The surface this binder covers has two main parts. One is a helix bearing Glu19, Lys22, Ile23 and Val26, followed by a loop with Asn30. The other is the neighboring strand through Phe112 and Ile114, with Leu117 just beyond its end. Both belong to the target, an OmpA family protein from an unclassified Flavobacterium, shown here as what may be a single domain.

Target: KIIYFDLDKSFIRPDDALELVKIVDVMEQNPTMEIDVRSHTDCRQTAAYNAALSDRRAKSTMAWLISKGIAKNRLTGKGYGESQLVNDCGCEPTNQSNCSEEQHQANRRSEFIITKL

The 90-residue minibinder lays a short strand alongside the target's strand and rests its third helix against the target's helix.

Starting binder: VTDEELLRVNRRVRRLLASMGRPQPTVDYPPGADDGENPGAEPPIPPGDYEREYRELIRILRRMRRRTRSPRRRRVIRVLIQILRIMFRQ

The two are predicted to dock like this:
């Protein structure tokens, strides 16, 4: 399962916590590994709203990992709002969001980039 | 084993995990080679092909590990194998 968020929510759901345990496992097996958390929204709110929401999502994800024993200095992260969609489901220039809820859900995600091994 | 070969395999690992909906801990290798502006350009792998791609990637990575003497590249290969094994289970 991928780490997804309900529309307009930033807390970690229990099913998502099960997938985050796998990230903890990888980091525990590699003690020098550092990870950048990149969180995203779909396009269906303002850019300012989505930037703030995605930043809260990144922070919640990092806080969860820290609560499981990952050192804070091994983590960075930020929100990207709607700037890096994985599909053609953008809302600009004018209401081009004819996509399904599943297609929008794909954009409401967090990515985990290993920046140091 | 070249940095380009390893980059291609790293991209295939990312594509498989993304297609399966698994967390994608992605190795930035070579450092700064992240092409991350358009991740949706590649079609997803069909669900019927997941296990085949996984097994092939493991085989390729093990072969690359035997062929390389670079400690840095060997570590990247080891981490990619660990990521696949941990993330593919479920």
């Amino acid at each position: 399962k991928i780490i997804y968020f309900d529309l307009d929510k930033s807390f970690i759901r229990p099913d998502d916590a099960l997938e985050l345990v796998k990230i903890v496992d990888v980091m525990e097996q590699n003690p020098t590994m550092e990870i950048d958390v990149r969180s995203h929204t779909d396009c269906r709110q303002t850019a300012a709203y989505n930037a703030a929401l995605s930043d809260r999502r990144a922070k919640s994800t990092m806080a969860w990992l820290i609560s499981k024993g990952i050192a804070k200095n091994r983590l960075t992260g930020k929100g990207y709002g709607e700037s890096q969609l994985v599909n053609d489901c953008g809302c600009e220039p004018t209401n081009q969001s004819n996509c399904s809820e599943e297609q929008h859900q794909a954009n409401r995600r967090s990515e985990f980039i290993i920046t140091k091994l | 084993v070249t940095d380009e070969e390893l980059l291609r395999v790293n991209r295939r690992v990312r594509r498989l995990l993304a297609s399966m909906g698994r967390p994608q801990p992605t190795v930035d290798y070579p450092p700064g080679a992240d092409d991350g502006e358009n991740p949706g350009a590649e079609p997803p792998i069909p669900p019927g092909d997941y296990e085949r791609e996984y097994r092939e990637l493991i085989r390729i990575l093990r072969r690359m590990r035997r062929r390389t003497r670079s400690p840095r590249r060997r570590r990247v290969i080891r981490v990619l194998i660990q990521i696949l094994r941990i993330m593919f289970r479920q």

All structures and outcomes here are computed predictions, untested by experiment. Each variant changes the binder and is compared with the parent, the best design so far.

## Positions 26 and 82

Thr26 to Asn with Gln82 to Ser is predicted to underperform the parent. Thr26, in the binder's strand, makes backbone hydrogen bonds with target Phe112 and Ile114, while Gln82, in the third helix, hydrogen-bonds to target Asn30. The variant has no reliable placement on the target, and either change could be responsible.

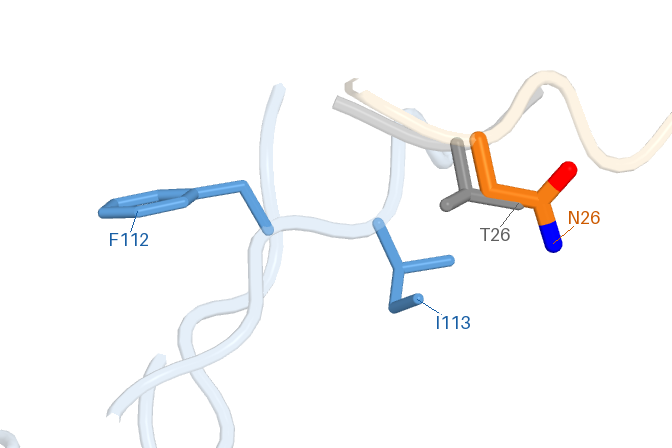
Thr26 to Asn near target Phe112 and Ile113, with the old side chain gray, the new one orange and target residues blue. In every panel, a dashed line is a polar contact in that particular model; the text follows the consensus of the predictions, so the two can differ.

## Position 82 alone

In our calculations, Gln82 to Ala weakens predicted binding sharply. Alanine's methyl group cannot hydrogen-bond to target Asn30, and no dependable complex emerges. That polar link may help position the helix.

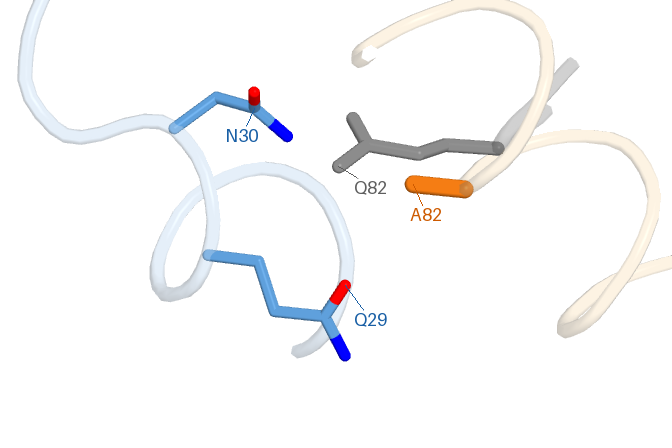
Gln82 to Ala near target Gln29 and Asn30.

## Position 23

With Pro23 to Lys, predicted binding goes down. The proline sits in the loop before the strand, against target Glu19 and Ile23. Lysine is flexible and charged, probably a poorer match for isoleucine, though the complex is too uncertain to show its contacts.

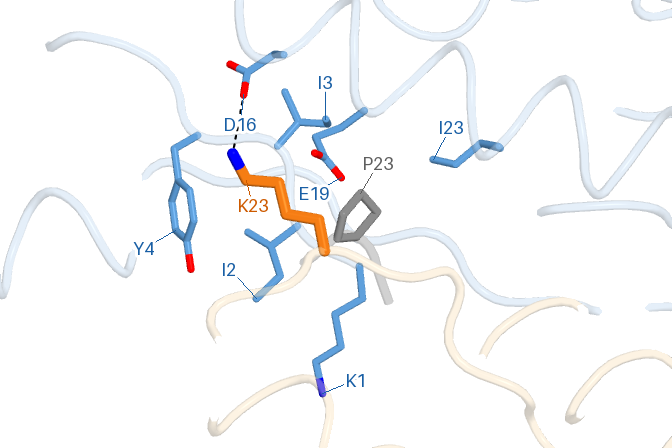
Pro23 to Lys near target Asp16, Glu19 and Ile23.

## Positions 21 and 22

Modeled together, Gly21 to Asp and Arg22 to His appear to leave binding about the same. Loop position 21 goes from grazing the target to making a backbone hydrogen bond with target Ile2. Arg22 lies near the like-charged target Lys22, whereas histidine hydrogen-bonds to target Glu19. These attractive-looking contacts bring no net gain, so the parent stays.

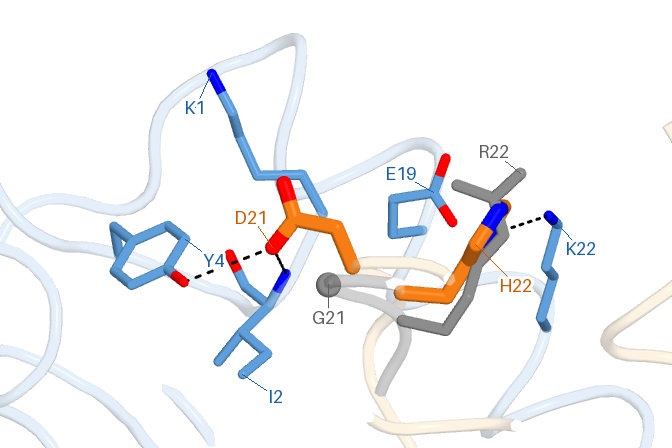
Gly21 to Asp and Arg22 to His near target Ile2, Glu19 and Lys22.

## Position 28

The Asp28 to Glu variant is predicted to match the parent. Just past the binder's strand, glutamate preserves the charge and the backbone hydrogen bond to target Ile114. The longer residue also leans on target Ile113, apparently to little effect.

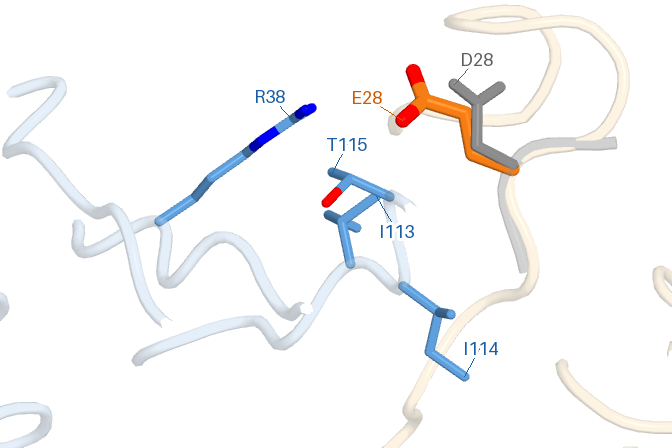
Asp28 to Glu near target Arg38, Ile113 and Ile114.

## Position 27

The calculations predict that Val27 to Ile strengthens binding. Valine only brushes target Ile114 and Leu117, while isoleucine settles against Ile114. Both are branched residues suited to strands, and the extra carbon probably closes a small gap. This variant becomes the parent.

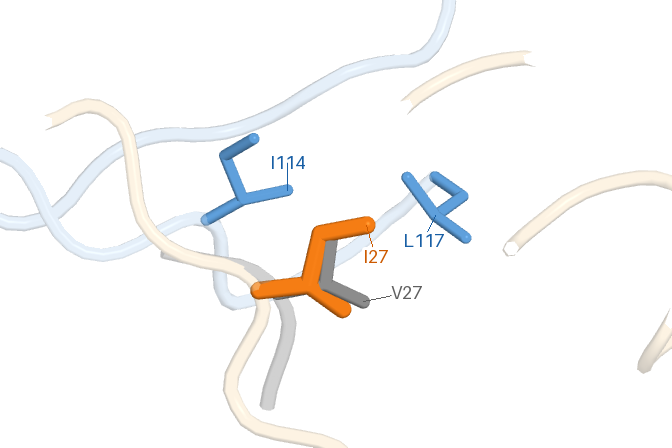
Val27 to Ile near target Ile114 and Leu117.

## Position 82 again

For Gln82 to Leu, the predicted direction is steeply downward. Leucine approaches glutamine in size but cannot hydrogen-bond to target Asn30, and the binder's placement becomes uncertain. Taken with alanine, this suggests that the amide matters more than bulk.

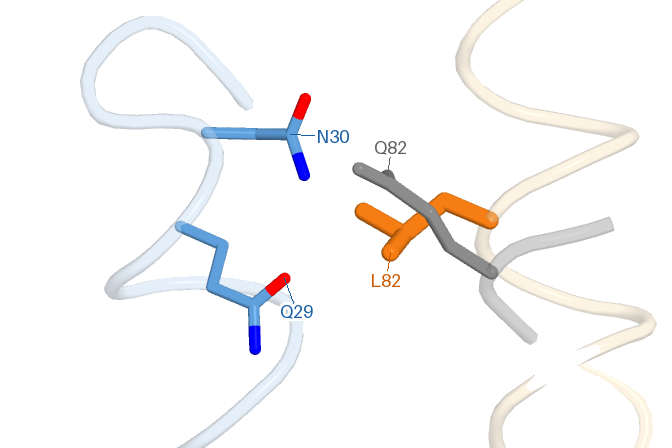
Gln82 to Leu near target Gln29 and Asn30.

## Positions 18 and 57

Ala18 to Phe with Leu57 to Ile appears to leave modeled binding unaffected. Neither original residue, in the first and second helices respectively, consistently touches the target. Phenylalanine just reaches target Val86 and Ala106, and Ile57 stays clear.

Elsewhere, binder Arg22 gains a salt bridge with target Glu19 and binder Asn38 meets target Val86, while binder Arg78 loses a hydrogen bond to target Asn30. These shifts may cancel, and neither change is kept.

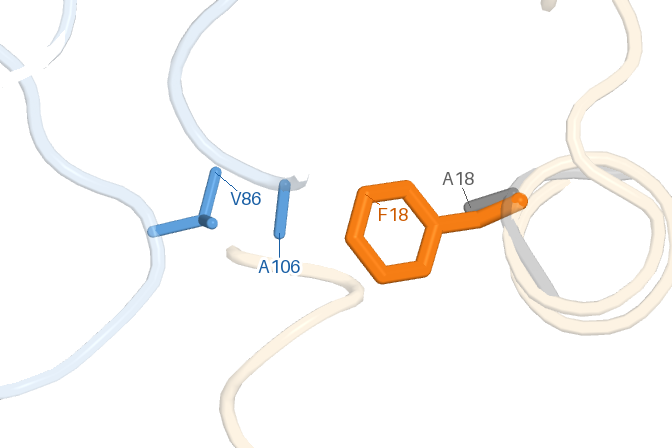
Ala18 to Phe near target Val86 and Ala106.

## Position 24

The Gln24 to Ile variant falls short of the parent in predicted binding. Both loop residues only skim target Phe112, so the local contacts do not explain it. Binder Met87 does lose contact with target Ile23, which may reflect a wider shift.

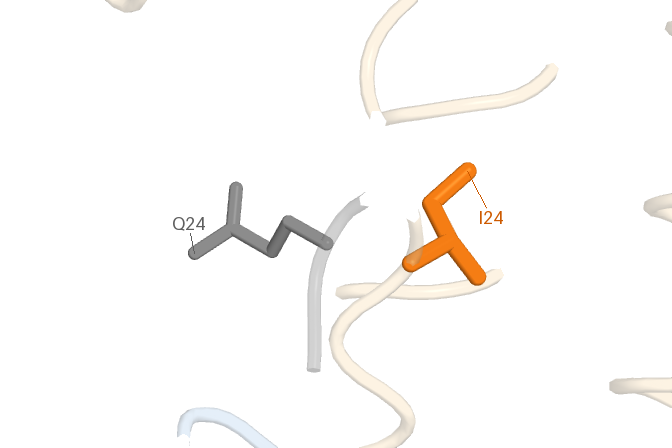
Gln24 to Ile, with no target residue close enough to draw.

## Position 87

Our calculations have Met87 to Asp weakening binding greatly. Methionine, late in the third helix, rests on target Lys22 and Ile23. No trustworthy arrangement is found with aspartate, plausibly because a short, charged side chain is costly to bury against nonpolar atoms.

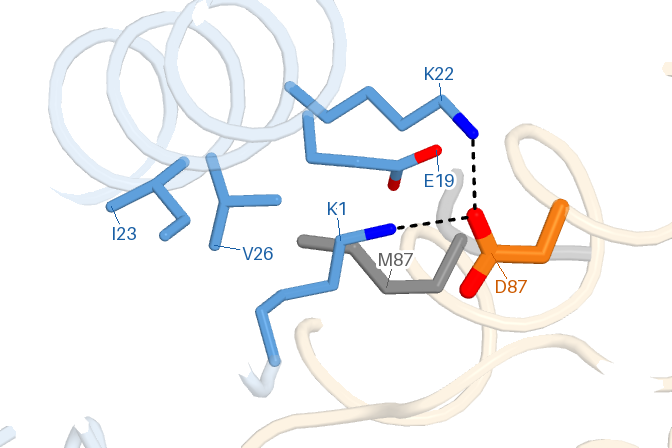
Met87 to Asp near target Lys22, Ile23 and Val26.

## Positions 28 and 38

Asp28 to Lys with Asn38 to Pro moves predicted binding upward. Lys28 trades the backbone hydrogen bond with target Ile114 for contact with target Ile113, and approaches the like-charged target Arg38. In a binder loop, Pro38 gives up asparagine's faint touch on target Val86.

These contacts do not account for the gain. Proline might stiffen the loop, but neither change is tested alone. Both carry forward.

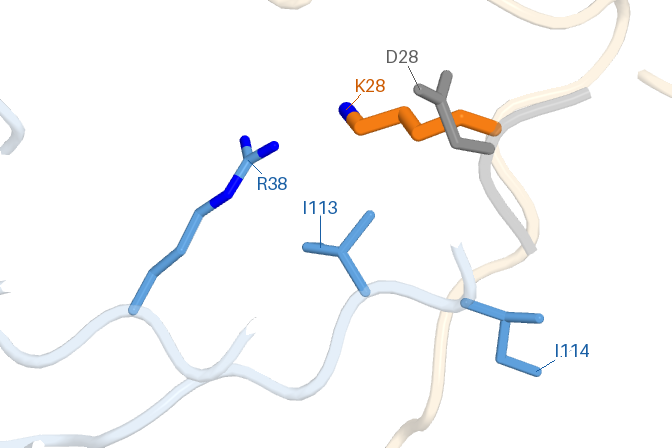
Asp28 to Lys near target Arg38, Ile113 and Ile114.

## Positions 22 and 23

The model pairs Arg22 to Met with Pro23 to Glu, and binding appears severely impaired. Methionine removes the positive charge near target Lys22, but glutamate replaces the proline lying on target Glu19 and Ile23. Repulsion from Glu19 is plausible, though the complex is uncertain and the two effects cannot be separated.

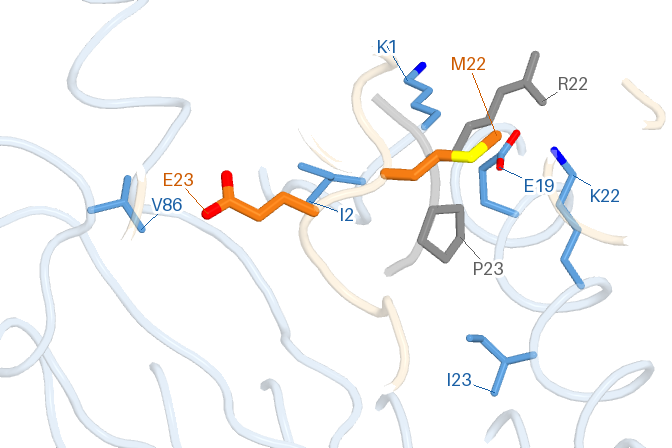
Arg22 to Met and Pro23 to Glu, laid onto the parent's pose, near target Glu19, Lys22 and Ile23.

## Position 79

The Val79 to Thr variant is expected to bind less well than the parent. This third-helix position still touches target Leu117 and adds a hydrogen bond to target Asn30. Swapping a methyl for a hydroxyl probably costs more in nonpolar contact and helix stability than the new bond repays.

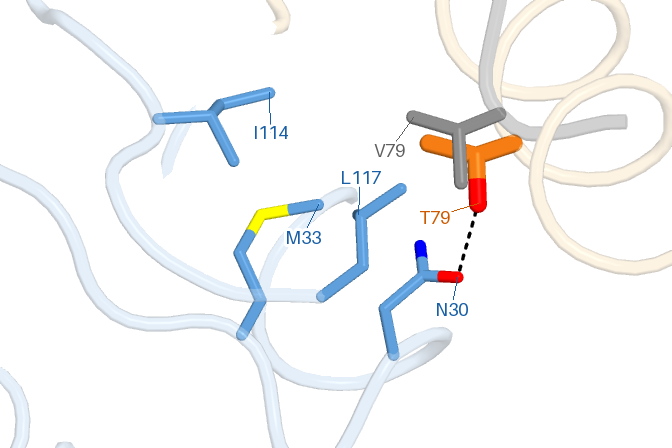
Val79 to Thr near target Asn30 and Leu117.

## Position 39

By our calculations, Pro39 to Met leaves binding essentially unchanged. The loop proline rests on target Val86, while methionine finds no lasting partner, suggesting that this contact contributes little. The parent keeps its proline.

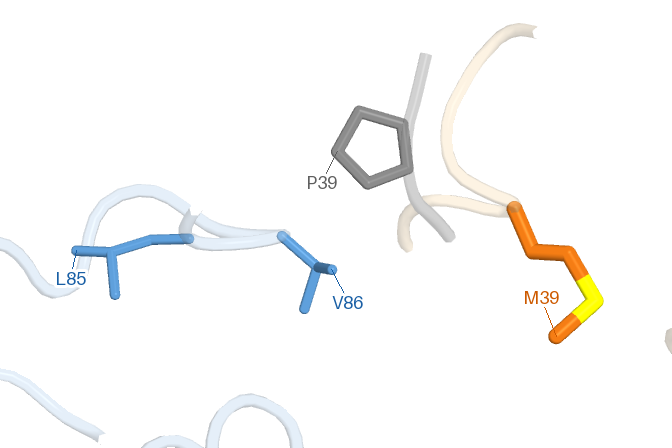
Pro39 to Met near target Leu85 and Val86.

## Positions 22 and 27

Arg22 to Gln with Ile27 to Val sends predicted binding downward. Glutamine replaces a like-charge encounter with a hydrogen bond to target Lys22, while valine returns to merely brushing target Ile114 and Leu117. The earlier single change at 27 makes valine the likelier cause, leaving glutamine's own effect unknown.

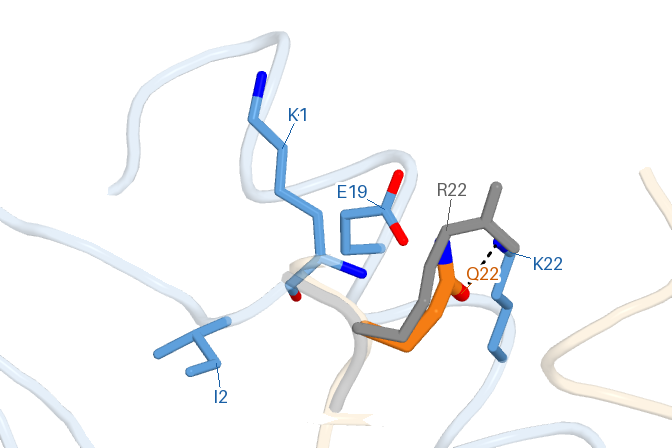
Arg22 to Gln near target Glu19 and Lys22.

## Position 24 again

Gln24 to Asn, as modeled, appears to make little difference to binding and is not kept. Asparagine skims target Phe112 as glutamine does, and binder Gln82 gains a hydrogen bond to target Gln29. Given the isoleucine result, this loop position may prefer an unbranched start to its side chain, or simply a polar one.

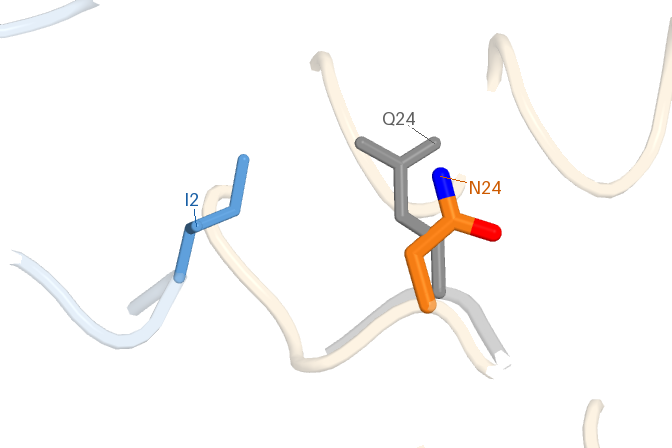
Gln24 to Asn near target Ile2.

## Position 75

The Arg75 to Gln variant's predicted binding parallels the parent's. Both side chains reach from the third helix to target Leu117, so the contact probably relies on their carbon stems more than on charge. Arginine stays.

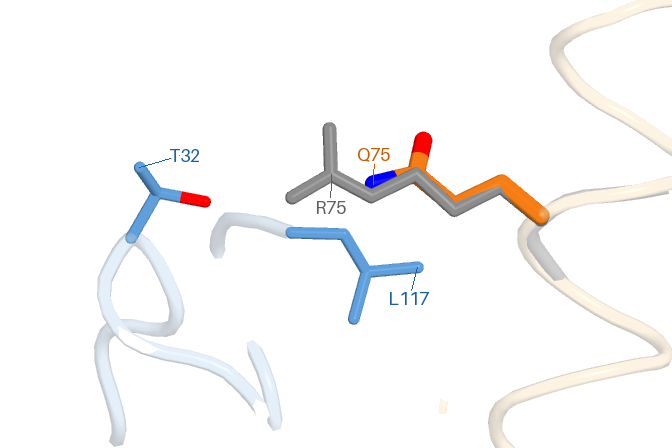
Arg75 to Gln near target Thr32 and Leu117.

## Position 23 again

Calculated on the current parent, Pro23 to Lys again weakens binding. This time the contacts are visible: lysine forms a salt bridge with target Asp16 and still touches target Glu19, but leaves target Ile23. The bridge seems a poor trade for proline's nonpolar contact and rigidity.

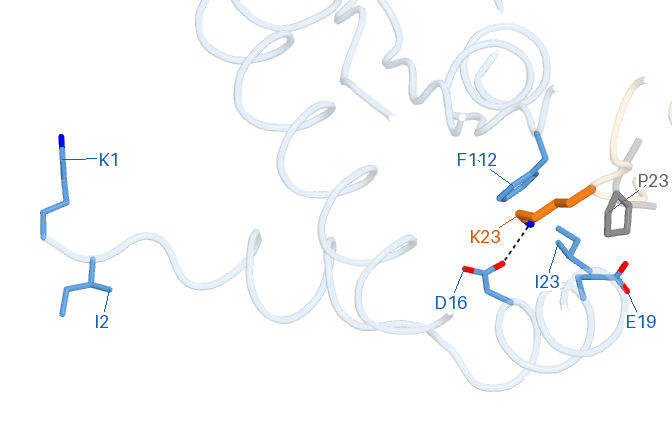
Pro23 to Lys near target Asp16, Glu19 and Ile23.

## Position 25

With Pro25 to Met, predicted binding rises sharply. Proline, in the binder's strand, touches target Ile23 and Ile114. Methionine keeps both and reaches target Val26 and Phe112, apparently filling the hydrophobic groove between helix and strand.

Removing proline may also free the backbone to pair better, since binder Gln24 gains a backbone hydrogen bond with target Phe112. Binder Asp35 adds a backbone hydrogen bond to target Arg38, while binder Lys28 moves away from that arginine and from target Ile113. The change is kept.

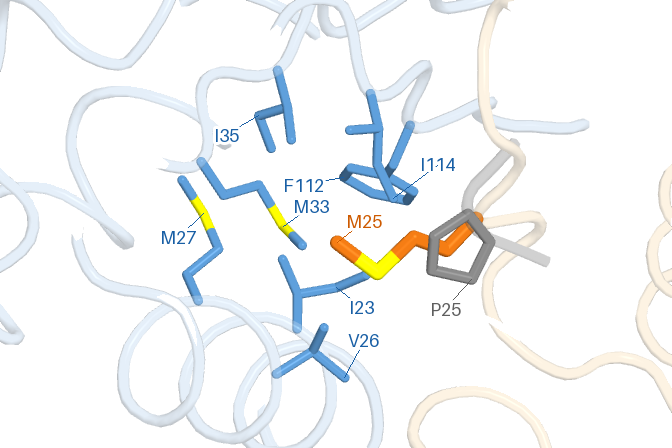
Pro25 to Met among target Ile23, Val26, Phe112 and Ile114.

## What the target wants

The best design carries Pro25 to Met, Val27 to Ile, Asp28 to Lys and Asn38 to Pro. Its predicted binding is far better than the starting binder's, with a confidently modeled interface.

Final binder: VTDEELLRVNRRVRRLLASMGRPQMTIKYPPGADDGEPPGAEPPIPPGDYEREYRELIRILRRMRRRTRSPRRRRVIRVLIQILRIMFRQ

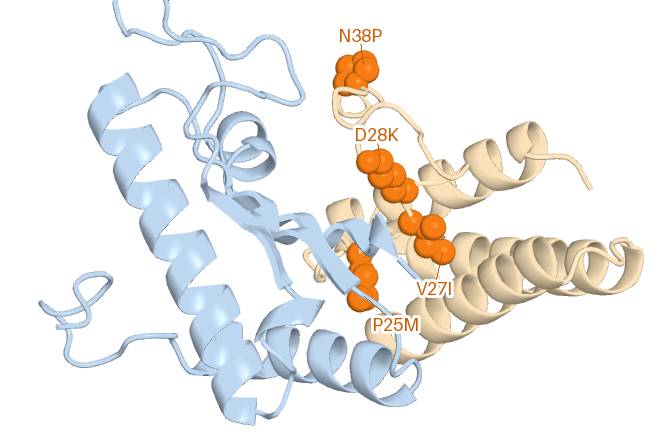
The final complex, with the target pale blue, the binder pale orange and changed side chains as orange spheres.

The predictions favor a binder segment, residues 24 to 28, that pairs its backbone with target Phe112 and Ile114. It does best with a long hydrophobic side chain at 25 to fill the groove, isoleucine at 27 against target Ile114, and proline at 23 on target Ile23.

On the third helix, they favor glutamine at 82 for target Asn30 and nonpolar residues at 79 and 87. Binder Ile83 and Ile86 also cover target Val26, although neither is varied. Positions 39 and 75 look more tolerant.

The changes to avoid, on these predictions, are charges at 23 or 87, a hydroxyl at 79, isoleucine at 24 and loss of the amide at 82. New polar contacts alone bring no dependable gain here, and the clearest predicted improvements come from fuller hydrophobic packing beside the paired strands.